# Nanobody contacts along a strand of TnpB

A tyrosine stands out in this binding site, set between an isoleucine and a leucine on a largely hydrophobic β-strand. The strand belongs to the target, the IS66 family insertion sequence element accessory protein TnpB from Lactobacillaceae, and the binder was a nanobody (VHH). Nothing was measured at the bench: all structures and binding effects here were computed.

Target sequence: MFPNINNMKIYLICGKTDLRKGIDGLAALVTEAFSLDAYDNAIFLFCGTRSNRFKALYWNKTGFVLQAH

Starting nanobody: QVQLQESGGGLVQAGGSLRLSCAASGRTDSIKAMGWFRKAPGKEREFVAAIIWSVGNTYYADSVKGRFAFSRDNAKNTVYLQMNSLKPEDTAVYYCVAVTKNGIVNIKEPKDGYWGQGTQVTVSS

Predicted structure:
């Protein structure tokens, strides 16, 4: 179940992402590769190129949440 | 290159329903997400709904959640917006958008997307 997105940005990271990365790895990708704030009021959606998989990363005021799909 | 063709708009009374369609053609294998936006006179264009192409997850603006349903027909490269319980404030030109860019995109503000021409929805009281 996703959080309420009404006030959130939704970033889609297109192209290859190594979905074996954990919370720290994906948060680092947000800041290091895309120069965005991983603590922003946003959901970051990471897509693989195969198997119809993605992960969603967001900050919920107390910690990062990583949801797999 | 992706071309989008919207249809299904029209005049409907409050409480009624419409289904918008958006047919995609061209390099449709490059699509990463699709969305619906709307522009009412005197208002900024606003996000309505989006679908992530690879997995089918959908997102809605709070103003339409529970009333609108975004769906996809994989066989036809077509997406739909089922609009139920329509209100006069839903009156707008509705635009379909396709996101094909690699990298990162804010799907609620897709600056580099391909846009359709728009279809008018008018809800009378």
């Amino acid at each position: 179940m996703f959080p309420n997105i009404n006030n959130m940005k939704i970033y889609l990271i297109c192209g290859k992402t190594d979905l074996r990365k954990g919370i720290d790895g994906l948060a680092a990708l947000v800041t290091e590769a895309f120069s965005l704030d991983a603590y922003d009021n946003a959901i970051f959606l990471f897509c693989g190129t195969r198997s119809n998989r993605f992960k969603a990363l967001y900050w919920n005021k107390t910690g990062f949440v990583l949801q797999a799909h | 290159q992706v071309q989008l063709q919207e249809s299904g708009g029209g005049l409907v009374q409050a409480g009624g329903s419409l289904r918008l369609s958006c047919a995609a053609s061209g390099r449709t294998d490059s699509i990463k997400a699709m969305g619906w936006f709307r522009k009412a006179p005197g208002k900024e264009r606003e996000f309505v709904a989006a679908i992530i192409w690879s997995v089918g997850n959908t997102y809605y603006a709070d103003s339409v959640k529970g009333r609108f349903a975004f769906s996809r027909d994989n066989a036809k490269n077509t997406v739909y917006l089922q609009m139920n319980s329509l209100k006069p404030e839903d009156t707008a030109v509705y635009y379909c958008v396709a996101v094909t860019k690699n990298g990162i995109v804010n799907i609620k503000e897709p600056k580099d997307g391909y846009w359709g021409q728009g279809t008018q929805v008018t809800v009378s009281s």

Residues are numbered sequentially along each chain, not by an antibody scheme. In the starting model, CDR3 ran alongside the target strand, with binder Gly103, Val105 and Ile107 hydrogen-bonded backbone to backbone with target Cys14, Leu12 and Ile10, respectively. CDR2 met a hydrophobic patch that included target Leu45 and Phe54, while CDR1 touched target Cys14.

Every change was in the binder. Each mutant was built from, and compared with, the best design so far, called the current lead.

## Around target Ile10 and Tyr11

With Asn106Ser included, the binder was predicted to fall far short of the current lead, here the starting design. Asn106 in CDR3 had rested against target Tyr11, but the serine mutant could not be placed reliably on the target. An amide can lie flat against an aromatic ring, and serine may have been too short to do likewise.

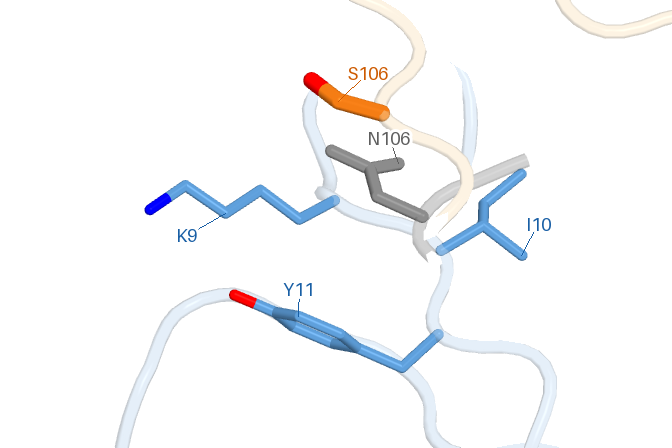
Asn106Ser near target Lys9, Ile10 and Tyr11, with the old side chain in gray, the new one in orange and target residues in blue. These views use one predicted model apiece and draw its polar contacts as dashes; only those that persist from model to model count as bonds in the text.

The Tyr59Arg mutant was modelled as a much weaker binder. In CDR2, Tyr59 had covered target Ile5, Ile10 and Leu45, and with arginine no dependable complex emerged. Trading a broad ring for a flexible, charged chain probably suited this greasy patch poorly.

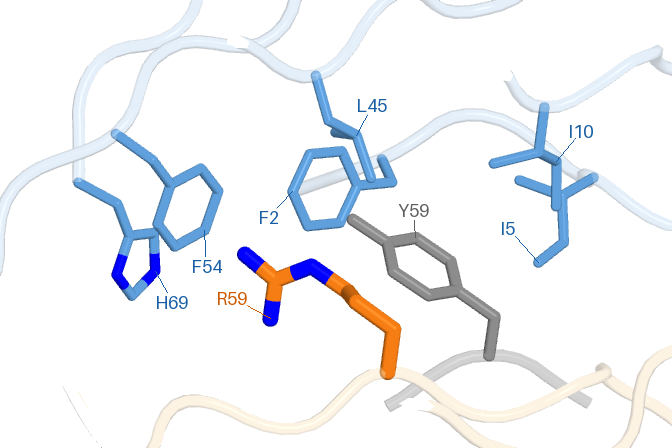
Tyr59Arg among target Phe2, Ile5, Ile10, Leu45 and Phe54.

The mutant combining Tyr59His and Asn106Asp looked like a step backward in the predictions. Its placement was uncertain, leaving no new contacts to read. Histidine offered target Ile5, Ile10 and Leu45 a smaller, more polar ring, while aspartate put a charge where asparagine had met target Tyr11. Either could have been responsible.

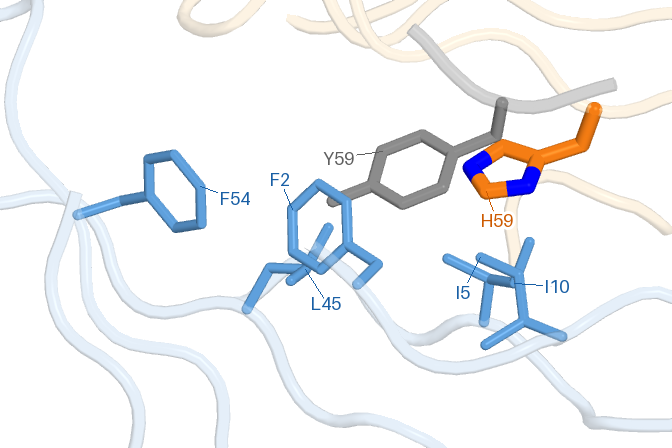
Tyr59His beside target Ile5, Ile10, Leu45 and Phe54.

Together, Ser54Ile and Lys108Ala amounted to a large predicted loss for binding. Ser54 in CDR2 had only grazed target Cys47 and Asn52, whereas Lys108 in CDR3 had hydrogen-bonded to the backbone of target Ile5, Asn6 and Met8 and leaned on Ile10. The mutant had no trustworthy bound structure. Alanine cannot make those side-chain bonds, although the isoleucine may also have contributed.

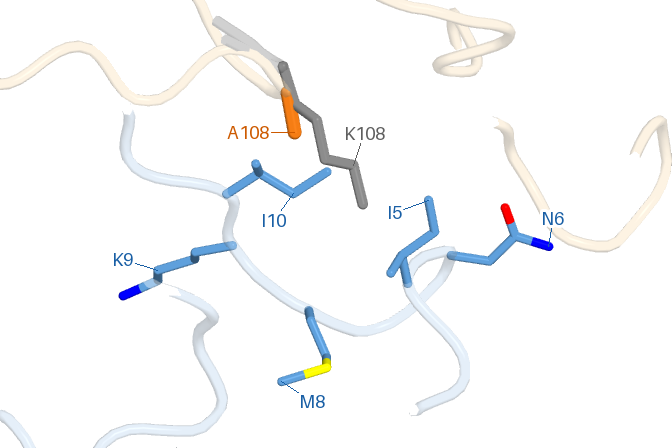
Lys108Ala next to target Ile5, Asn6, Met8 and Ile10.

## The Phe54 patch and the ends of the target strand

Modelling suggested that, upon Lys32Tyr and Val55Ile, the binder gained affinity. In CDR1, Tyr32 kept the lysine's contact with target Cys14 and extended to Gly15. In CDR2, Ile55 kept the valine's contacts with target Asn52 and Phe54 and added Cys47. Elsewhere, binder Ile104 picked up target Phe44, and binder Ile52 lost target Leu45. Broader nonpolar coverage plausibly helped, though neither change could be credited alone. Both were carried forward in the new lead.

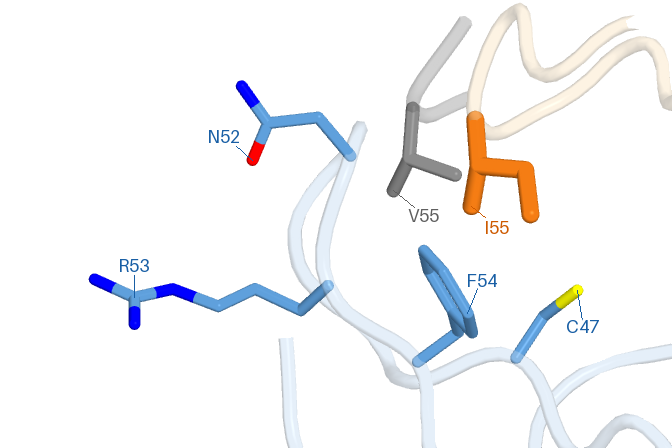
Val55Ile against target Cys47, Asn52 and Phe54.

Carrying Ile55Val and Asn106Ser, the binder was expected to underperform the current lead badly. The pair shortened the side chain facing target Cys47, Asn52 and Phe54 and removed the amide beside target Tyr11, and the binding mode became uncertain. Asn106Ser had been very costly by itself, making it the likelier cause.

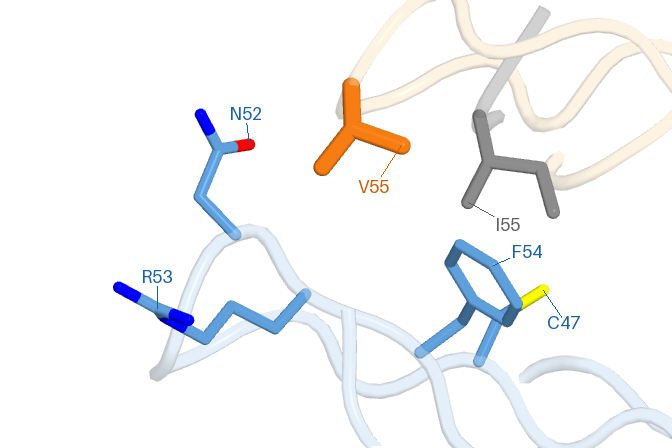
Ile55Val near target Cys47, Asn52 and Phe54.

The mutant with Asn57Arg and Gly103Glu came out as a far weaker binder in the calculations. Asn57 in CDR2 had touched target Phe54, and Gly103 had made the backbone bond to target Cys14. No convincing complex remained. Both changes brought bulk and charge to an uncharged surface, and their effects could not be separated.

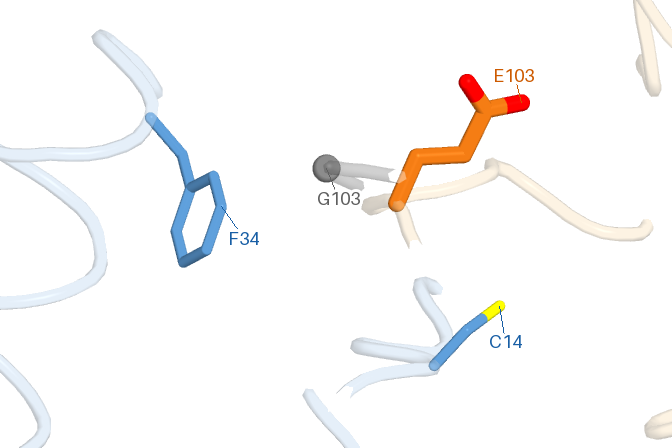
Gly103Glu with target Cys14 and Phe34.

The Lys108Ser mutant looked like a long step backward for predicted binding, and its position on the target was unresolved. This time the lysine was changed alone. Its long chain had crossed target Ile10 to hydrogen-bond with the backbone of Ile5, Asn6 and Met8. A lysine's amino group can serve several carbonyls at once, and serine, like alanine, presumably lacked the reach to replace it.

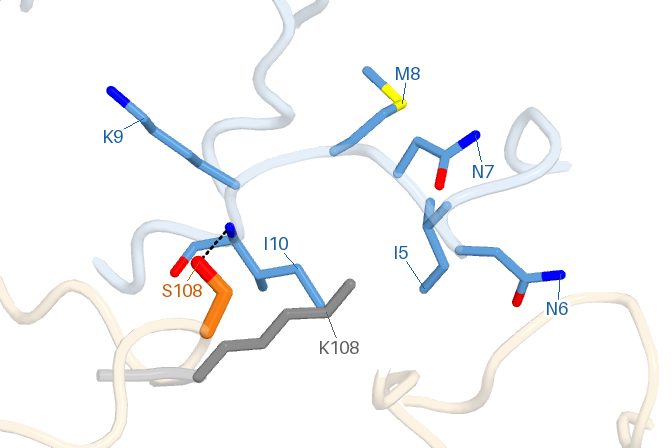
Lys108Ser by the target segment from Ile5 to Ile10.

Gly103Ser registered as a heavy loss for computed binding. The backbone bond to target Cys14 survived, and only the contact between binder Tyr32 and target Gly15 disappeared, so the contacts hardly explained the size of the drop. Glycine may have allowed a backbone shape or close approach that any side chain would hinder.

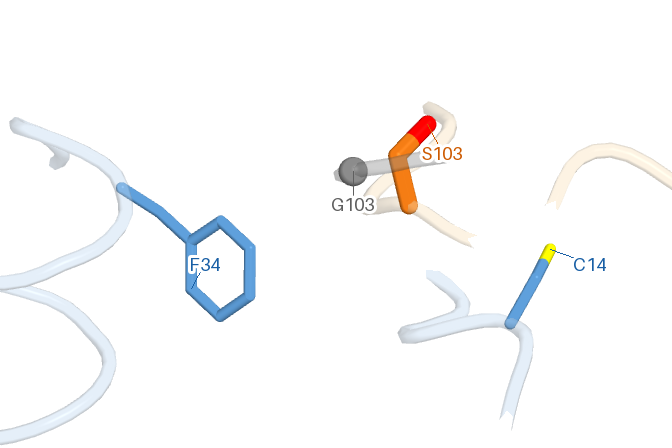
Gly103Ser near target Cys14 and Phe34.

Upon Ser54Gly and Gly103Lys, the modelled binder lost much of its affinity. Ser54 had merely brushed target Cys47, Ser51 and Asn52, while Gly103 had paired with target Cys14. The mutant could not be docked with confidence. Given the serine result at position 103, the lysine was the more probable cause.

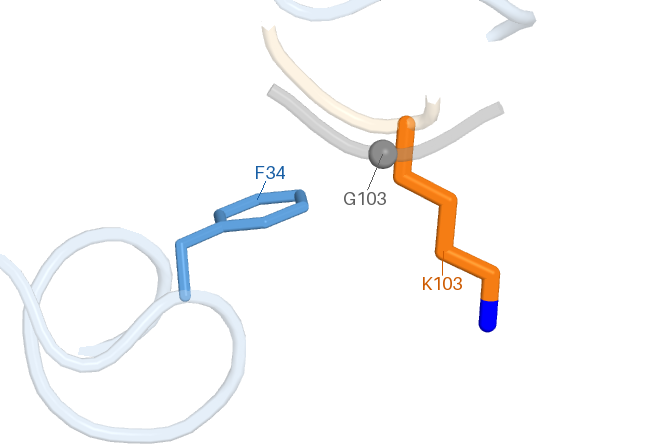
Gly103Lys alongside target Phe34.

## Around target Leu12 and Phe34

With Ile52Phe and Val99Lys in place, the binder was predicted to trail the current lead by a wide margin. Ile52 in CDR2 had sat against target Leu12, and Val99 in CDR3 had lightly touched target Cys14. The model gave no reliable arrangement afterward. The ring may have crowded the interface, or the lysine may have disturbed the base of CDR3.

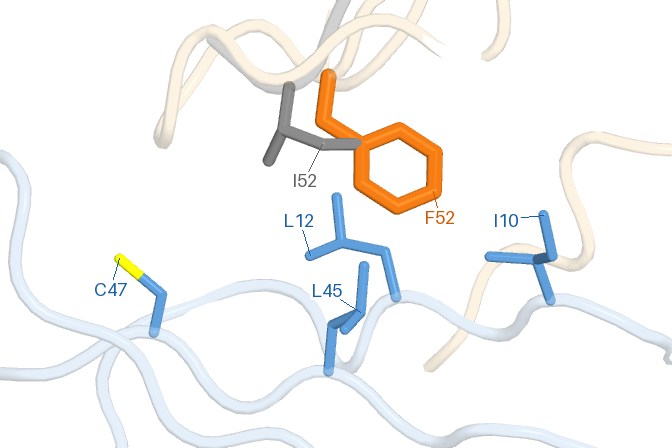
Ile52Phe among target Ile10, Leu12, Leu45 and Cys47.

The Val105Ile mutant was computed to be a much weaker binder. Val105 had made the backbone bond to target Leu12, in the middle of the paired strands, and the mutant yielded no credible complex. Isoleucine also suits β-strands and adds just one carbon, so neither chemistry nor contacts clearly accounted for this.

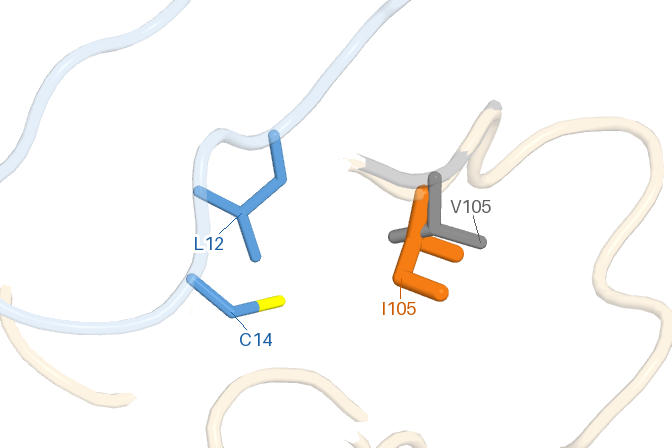
Val105Ile beside target Leu12 and Cys14.

The Ile104Tyr mutant looked like an improvement in the modelling. In CDR3, Ile104 had contacted target Tyr11, Ile13, Phe34, Leu36 and Phe44, of which tyrosine kept Tyr11, Phe34 and Leu36. Meanwhile, binder Ile52 regained target Leu45, and binder Val105 settled against target Leu12. The ring probably suited its aromatic neighbours and may have seated the strand better, despite touching fewer residues. Tyr104 joined the current lead.

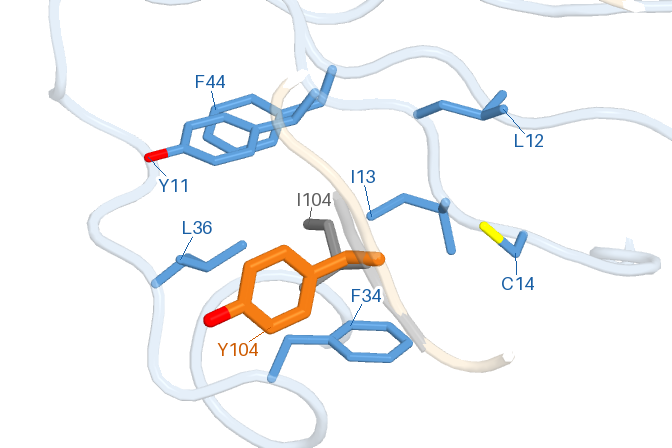
Ile104Tyr surrounded by target Tyr11, Ile13, Phe34, Leu36 and Phe44.

## The rim of the site

Tyr32Pro with Asn102Gly was a predicted loss for binding. Tyr32 had lain against target Cys14, whereas proline only skimmed target Leu12, and binder Ile52 slipped off target Leu45. Position 102 in CDR3 stayed in faint contact with target Cys14. Losing the ring seemed the likelier cause, though the changes were not tested separately.

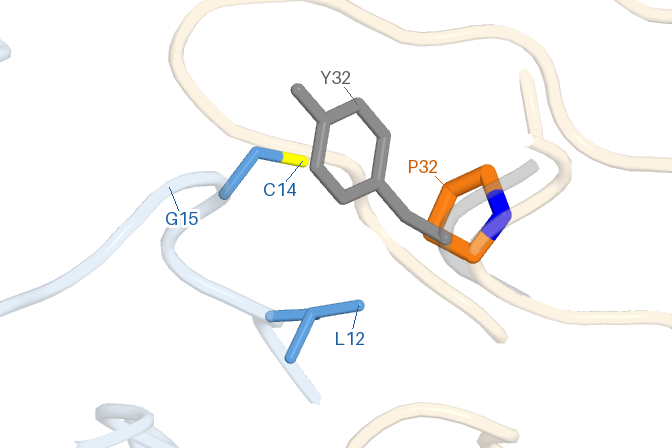
Tyr32Pro near target Leu12, Cys14 and Gly15.

The model indicated that, upon Ala33Leu and Asn57Leu, the binder gained affinity. Position 33 in CDR1 still only grazed target Leu12, position 57 still met target Phe54, and binder Ile52 lost target Leu45. No new contact explained the gain. Leucine may have been a better partner than a polar amide for the Phe54 ring, but Leu33 could also have helped. Both leucines entered the current lead.

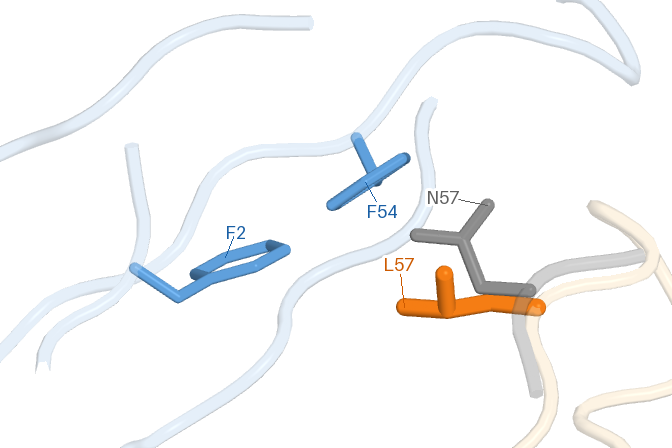
Asn57Leu next to target Phe2 and Phe54.

With Asn102Gly and Val105Ile included, the binder was expected to track the current lead closely. Ile105 kept the backbone bond and side-chain contact with target Leu12 and also reached Cys14. Position 102 remained marginal, and binder Tyr32 lost target Gly15. Val105Ile had been very costly earlier, so its effect apparently depended on context, perhaps Gly102 or the changes adopted since. The pair was not kept.

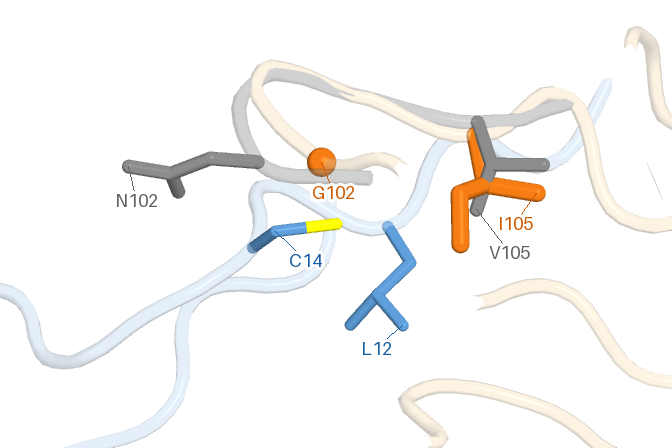
Val105Ile and Asn102Gly by target Leu12 and Cys14.

The Ser54Glu mutant was predicted to bind about as well as the current lead. Serine had brushed target Cys47 and Ser51, while glutamate brushed Gly15, Lys16, Cys47 and Asn52. No salt bridge to target Lys16 appeared, and the position probably stayed too peripheral to matter. Serine was retained.

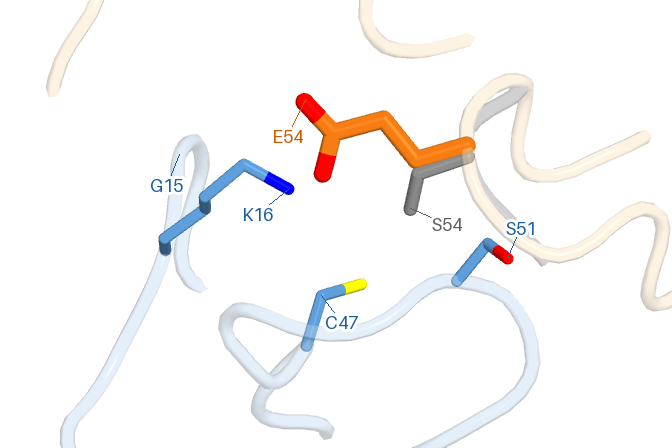
Ser54Glu near target Gly15, Lys16, Cys47 and Ser51.

## The whole interface

The best design overall carried Lys32Tyr, Ala33Leu, Val55Ile, Asn57Leu and Ile104Tyr. It was predicted to bind far better than the start, although its interface was modelled with only moderate confidence.

Final nanobody: QVQLQESGGGLVQAGGSLRLSCAASGRTDSIYLMGWFRKAPGKEREFVAAIIWSIGLTYYADSVKGRFAFSRDNAKNTVYLQMNSLKPEDTAVYYCVAVTKNGYVNIKEPKDGYWGQGTQVTVSS

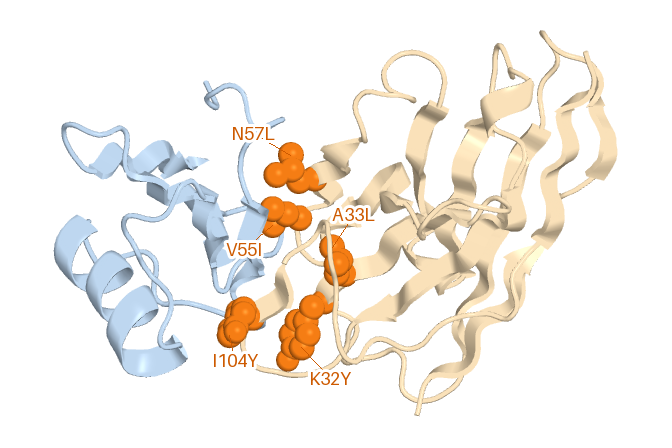
The final complex, with the target in pale blue, the binder in pale orange and side chains differing from the start as orange spheres.

The predictions favored a CDR3 paired through its backbone with target Ile10, Leu12 and Cys14. Along that binder strand, they favored glycine at 103, tyrosine at 104 against target Tyr11, Phe34 and Leu36, asparagine at 106 beside Tyr11, and lysine at 108 reaching the backbone of the target's Ile5 to Met8 loop. Valine was the safer choice at 105, where isoleucine was tolerated in only one setting.

Around the strand, they favored nonpolar or aromatic cover: binder Tyr59 over target Ile5, Ile10 and Leu45, and binder Ile52 and Ile107 against target Leu12 and Ile10. Binder Ile55 and Leu57 at target Phe54, Tyr32 at target Cys14 and the peripheral Leu33 were supported only as members of paired changes. Position 54 accepted glutamate without predicted benefit.

The changes to avoid, as far as the predictions went, were adding a side chain at binder position 103, shortening Asn106 or Lys108, and replacing Tyr59 with a charged or more polar residue.